# Nanobody substitutions against a DUF4258 protein

The target is a DUF4258 domain-containing protein from Fibrobacteraceae.

Target sequence: MNIRISDHAKQHMASCSITEQEVRDLFDEKIPVVKAYQSKEYEDCIEILAEISGKYCKIVYSYITNTVTTAFKLRKNQWLKLTK

Starting nanobody, numbered sequentially along the chain: QVQLVETGGGLVQAGGSLRLSCAASGNISGASRLGWYRQAPGKQRELVAAIDLFGVLTYADSVQGRFTISRDNAKNAVYLQMNSLTPEDTAVYFCNALIQGSSTGGGLEDYWGQGTQVTVSS

All structures and outcomes here are computed predictions, and none has been tested by experiment.

## Design 1

What does L53→R in the binder's CDR2 do?

Prediction: It ranks worse than the starting design, which remains the current lead. L53 rests against target M1, F27 and Y61, whereas the arginine variant has no reliable placement. A charge may be hard to accommodate on this largely nonpolar patch, at least with the rest of the binder unchanged.

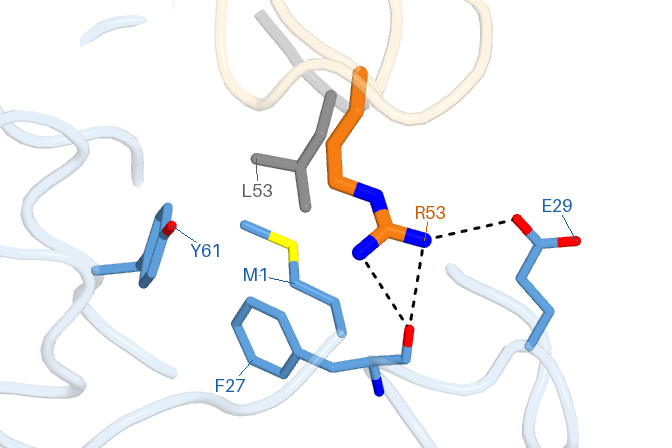
L53→R near target M1, F27 and Y61, with the old side chain gray, the new one orange and target residues blue. In every panel, a dashed line is a polar contact in that particular model; the description keeps to bonds found in a majority of the models.

## Design 2

How does F54→W in CDR2 fare?

Prediction: The calculation strongly disfavors it, so F54 stays. The phenylalanine sits among target F27, V33, I46 and I48, a hydrophobic pocket between helix and strands. With tryptophan, the binding geometry becomes uncertain, perhaps because the larger ring does not fit.

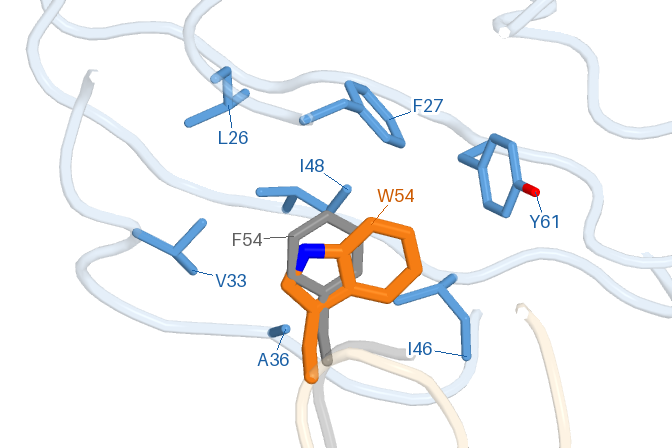
F54→W among target F27, V33, I46 and I48.

## Design 3

What happens when L53→R is paired with T58→I in CDR2?

Prediction: The pair is predicted to bind much more tightly and becomes the current lead. The binder shifts, with R53 against target M1 and F27. T58's hydrogen bond to target Q38 gives way to isoleucine packing against target Q38, I46 and Y63, while the backbone of binder Y59 bonds to Q38. Only T58→I separates this from design 1, so it earns the credit, probably by covering more nonpolar surface.

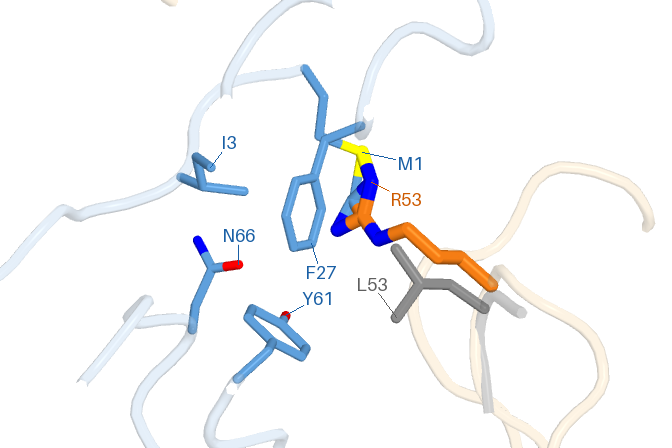
L53→R near target M1, F27 and Y61.

## Design 4

What follows from G30→S in CDR1 with I58→T in CDR2?

Prediction: This is a far poorer predicted binder, and neither substitution is kept. G30 has no lasting target contact, while I58 lies against target Q38, I46 and Y63; the variant cannot be placed with confidence. As in design 1, R53 is paired with T58, which points to the lost isoleucine, although S30 may contribute.

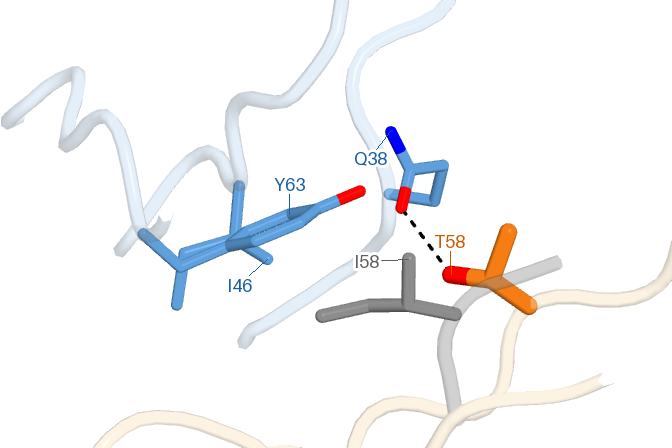
I58→T beside target Q38, I46 and Y63.

## Design 5

How do D52→L and R53→Q in CDR2 compare with the current lead?

Prediction: The calculation favors them, and this becomes the current lead, with L52, Q53 and I58. D52 only grazes target I46, whereas leucine lies against both I46 and Y63, plausibly a better match than a charge for these hydrophobic residues. Q53 touches target Y61 in place of R53's contacts with M1 and F27. This comparison alone cannot divide the credit.

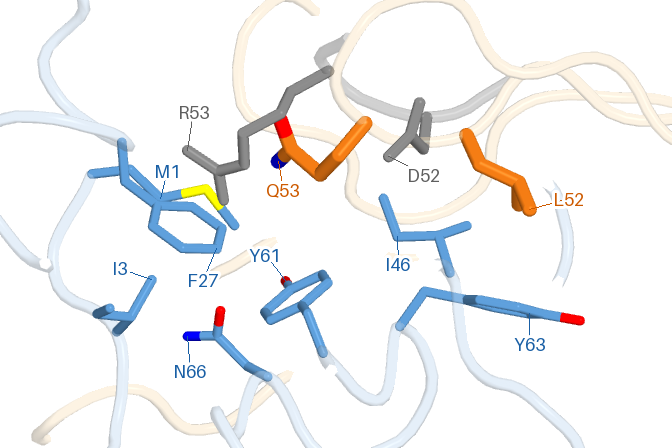
D52→L and R53→Q near target M1, F27, I46, Y61 and Y63.

## Design 6

What is the effect of G105→D and L108→E in CDR3?

Prediction: Weaker binding is predicted, so both are dropped. G105 brushes target N2 and R4, but aspartate finds no lasting partner. L108 covers target I64, T65 and N66, while glutamate retains only N66. Losing leucine's nonpolar contact is a plausible cost, though either acid could be responsible.

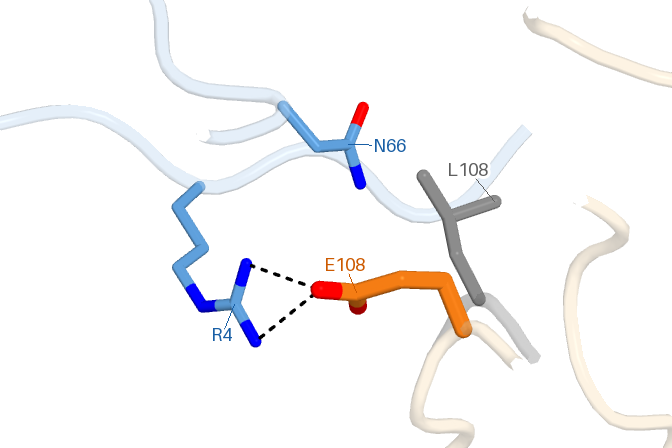
L108→E near target R4 and N66, with the old binder overlaid on the new pose.

## Design 7

Where do R33→V in CDR1 and L52→G in CDR2 leave the design?

Prediction: It ranks about level with the current lead, which stays. Valine touches target Y63 as R33 does, while glycine gives up L52's contacts with target I46 and Y63. Either those contacts matter little, or other changes compensate, such as binder I58 reaching Y63.

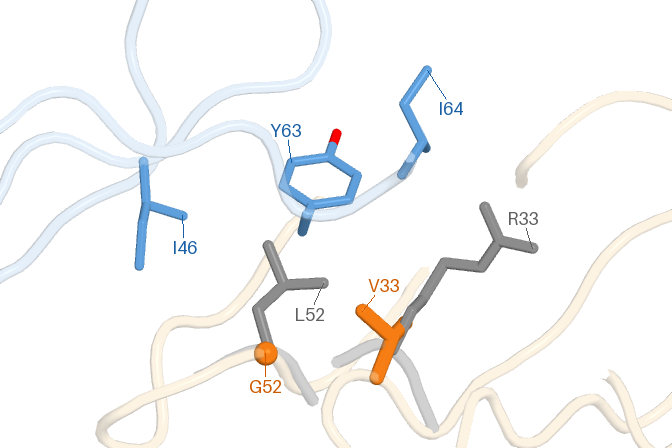
R33→V and L52→G near target I46, Y63 and I64.

## Design 8

How does the calculation treat R33→Y in CDR1 with F54→I in CDR2?

Prediction: The pair is predicted to destabilize the complex greatly and is set aside. Tyrosine keeps R33's contact with target Y63. The binder shifts, however, and I54 lies against target M1, F27 and Y61, away from F54's partners V33, I46 and I48. Vacating that pocket is a likely cause, though Y33 is not tested separately.

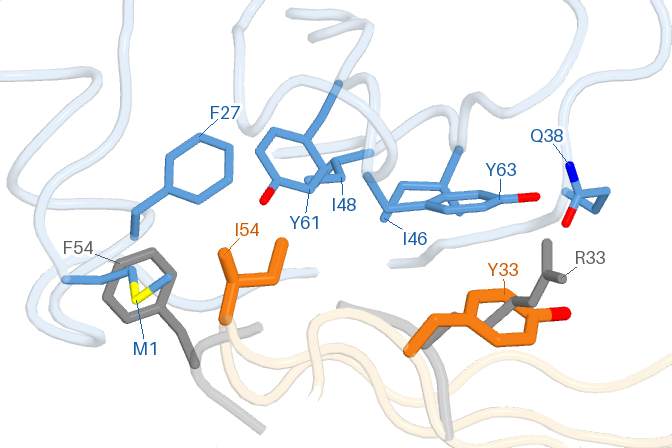
F54→I and R33→Y near target M1, F27, I46, I48, Y61 and Y63, with the old binder overlaid on the new pose.

## Design 9

What comes of S32→T in CDR1 with I58→F in CDR2?

Prediction: Predicted binding is essentially unchanged, as is the current lead. Threonine preserves serine's hydrogen bond to the target Y63 backbone and also touches target M1. Phenylalanine rests on target Q38, as isoleucine does. Both substitutions retain the original chemical character, which may explain the tolerance.

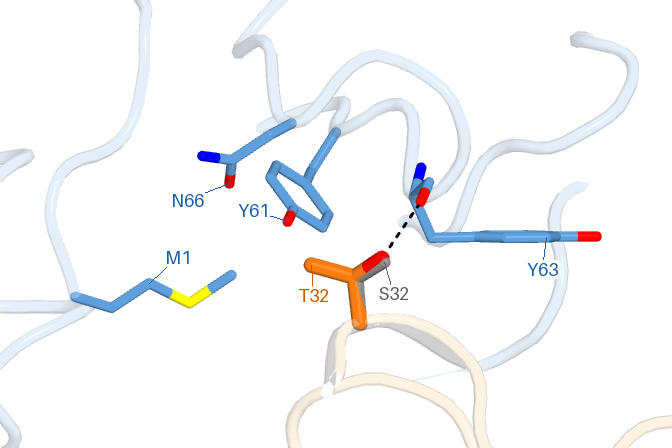
S32→T near target M1, Y61 and Y63.

## Design 10

What does S32→W in CDR1 do?

Prediction: It ranks worse, and S32 stays. Tryptophan reaches target I3 and F27 but forfeits serine's hydrogen bond to the target Y63 backbone. The binder shifts, and Q100 loses its bond to target N2. The bulky ring seems to disturb more than it adds.

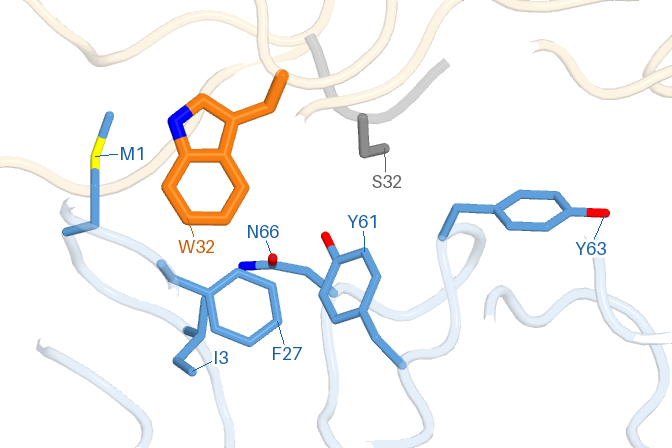
S32→W near target I3, F27 and Y63.

## Design 11

How does G106→E in CDR3 affect the complex?

Prediction: The calculation shows no clear preference, so G106 remains. Glutamate keeps glycine's backbone hydrogen bond to target N66 and adds packing and a salt bridge with target R4. The cost of pulling both charges away from water may cancel the gain.

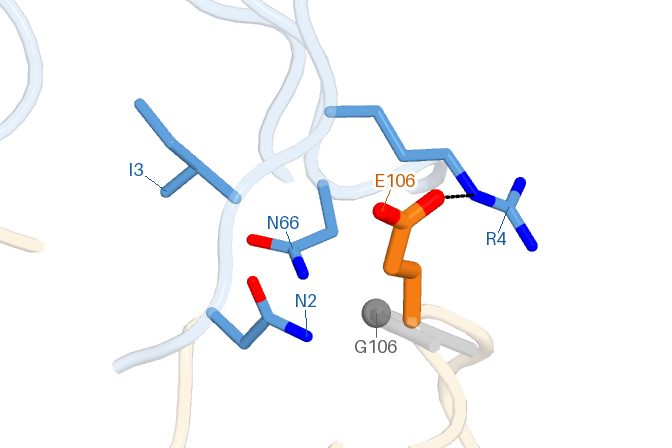
G106→E beside target R4 and N66.

## Design 12

What results from Q100→L and L108→Y in CDR3?

Prediction: The variant is a poorer predicted binder and is not kept. L100 touches target M1, N2 and N66, but its side chain cannot replace glutamine's hydrogen bond to the N2 backbone. Y108 only skims target N2 and N66, abandoning leucine's contacts with I64 and T65. Either loss could matter.

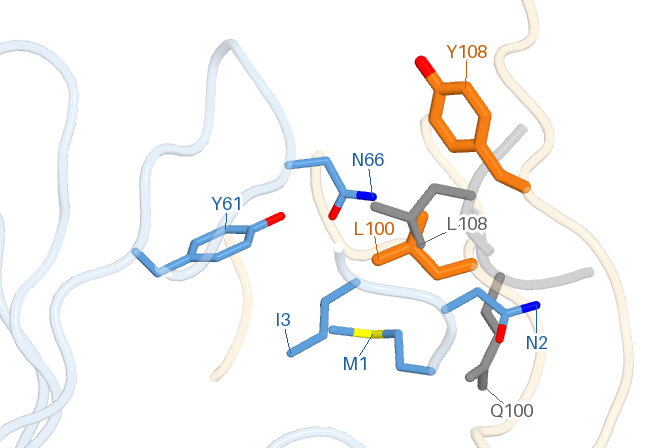
Q100→L and L108→Y near target M1, N2 and N66, with the old binder overlaid on the new pose.

## Design 13

How do Q100→N and T104→W in CDR3 perform?

Prediction: They rank far worse, leaving the current lead in place. The shorter asparagine still bonds to the target N2 backbone but loses glutamine's packing against N2. Neither threonine nor tryptophan at binder position 104 holds a target contact. These local changes do not readily explain so large a drop.

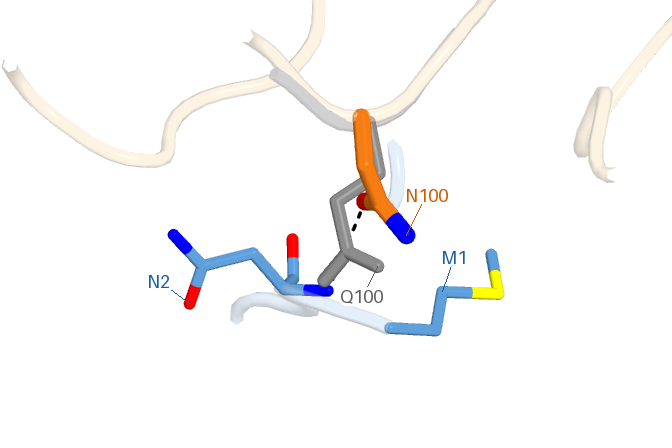
Q100→N beside target M1 and N2, with the old binder overlaid on the new pose.

## Design 14

What happens with L52→Y and V56→L in CDR2?

Prediction: Much weaker binding is predicted, and both are discarded. Tyrosine keeps L52's partners, target I46 and Y63. L56 retains valine's contacts with target Y37, Q38 and I46 but loses A36, and binder R33 leaves Y63. Two larger side chains may crowd this surface, although the contacts change little.

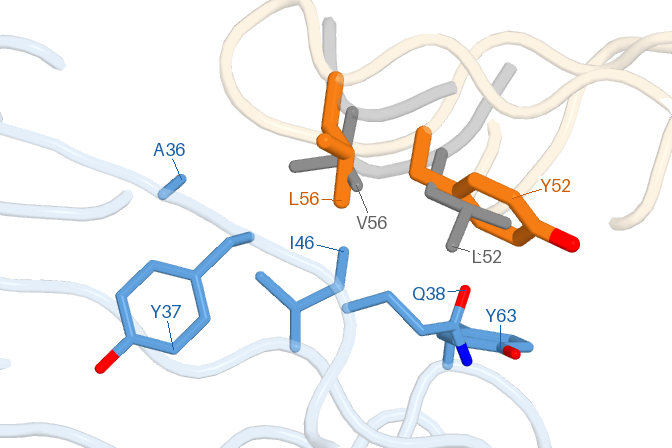
L52→Y and V56→L near target A36, Y37, Q38, I46 and Y63.

## Design 15

How does L52→R in CDR2 fare alongside L108→D in CDR3?

Prediction: The calculation heavily disfavors the pair, so both leucines stay. Arginine still touches target I46 and Y63, but brings a charge to them. Aspartate loses L108's hold on target I64, T65 and N66, and the binder shifts. Either nonpolar site may be poorly suited to a charge.

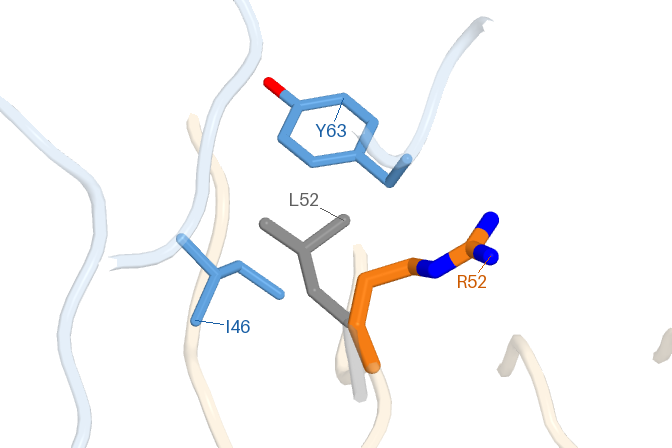
L52→R beside target I46 and Y63.

## Design 16

What does L108→H in CDR3 do?

Prediction: It is predicted to destabilize the complex severely, and L108 is retained. Histidine keeps target N66, touches M1 and N2, and bonds to the N2 backbone, but leaves I64 and T65. This single substitution suggests that leucine's fit on that target loop is worth more than a new hydrogen bond.

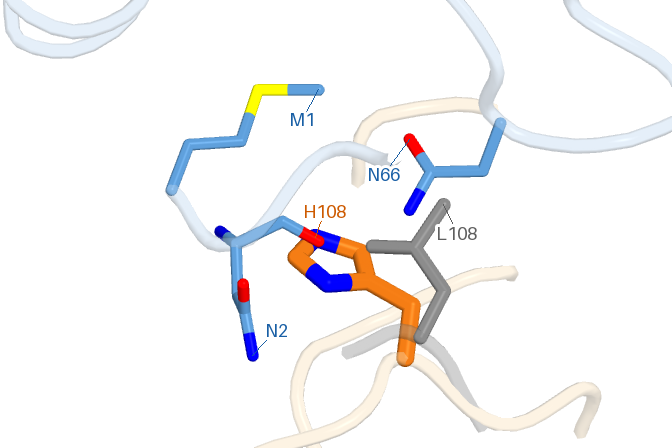
L108→H near target M1, N2 and N66, with the old binder overlaid on the new pose.

## Design 17

What is the effect of F54→L in CDR2 with L98→E in CDR3?

Prediction: This ranks far below the current lead and is dropped. L54 keeps target V33 and I48 and touches E29, but loses F54's partners F27 and I46. Glutamate gives up L98's light contact with target Y63 and I64. An underfilled pocket would fit the other results at position 54, though E98 may share responsibility.

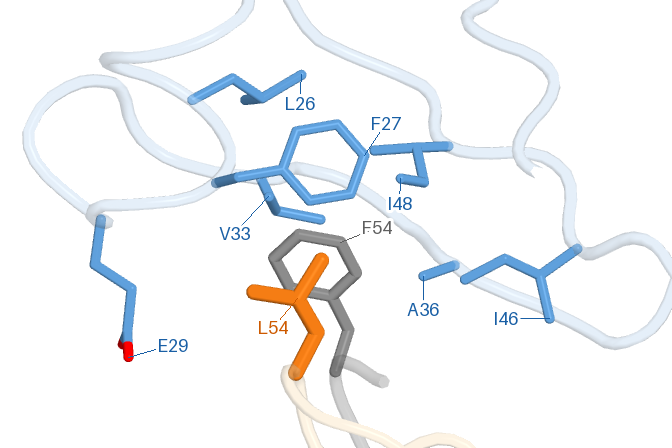
F54→L among target F27, E29, V33, I46 and I48.

## Design 18

How does Q53→R in CDR2 compare with the current lead?

Prediction: It is predicted to bind more tightly and becomes the current lead. Glutamine touches only target Y61. Arginine lies along target M1, F27 and Y61 and hydrogen-bonds to Y61 and N66, so its long chain and polar tip both appear to find partners. The contrast with design 1 suggests that this depends on neighboring binder residues. Only D52→L separates this design from the lower-ranked design 3, which also supports that substitution.

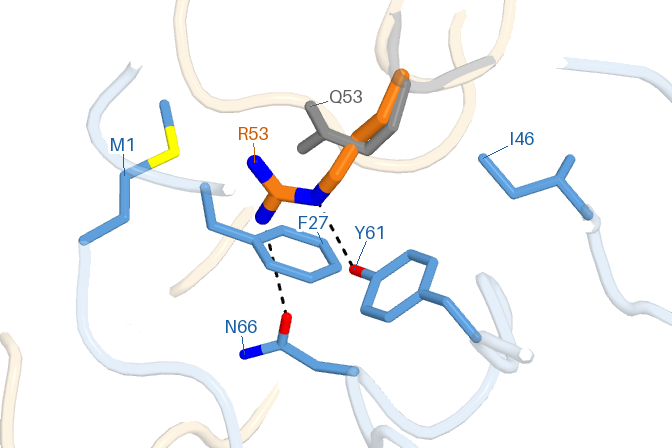
Q53→R near target M1, F27, Y61 and N66.

## What the predictions favor for this target

Design 18 is the best overall, carrying D52→L, L53→R and T58→I. It ranks far better than the start, with a confidently predicted interface.

Final sequence: QVQLVETGGGLVQAGGSLRLSCAASGNISGASRLGWYRQAPGKQRELVAAILRFGVLIYADSVQGRFTISRDNAKNAVYLQMNSLTPEDTAVYFCNALIQGSSTGGGLEDYWGQGTQVTVSS

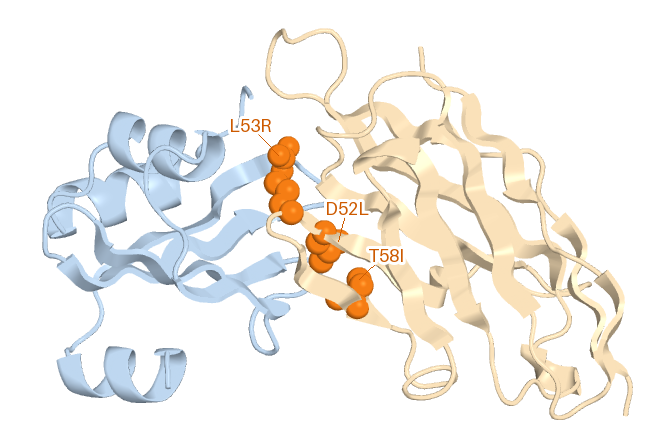
The final complex, with the target pale blue, the binder pale orange and side chains that differ from the start as orange spheres.

The predictions favor a largely hydrophobic CDR2. Binder F54 fills the pocket of target F27, V33, I46 and I48, with V56 on the adjoining strands. Position 58 favors isoleucine over threonine beside target Q38 and appears to tolerate phenylalanine. Position 52 prefers leucine to aspartate, although glycine is tolerated alongside V33. With L52 and I58 present, arginine outranks glutamine at 53.

Elsewhere in the binder, the predictions favor a small hydroxyl side chain at 32 for the target Y63 backbone, and leucine at 108 against target I64, T65 and N66. Q100, bonded to target N2, is best retained, though it is only replaced in paired substitutions.

The calculations argue against resizing F54, adding bulk at 32, enlarging 52 and 56 together, or putting polar or aromatic residues at 108. An extra hydrogen bond or salt bridge does not by itself make a better predicted binder.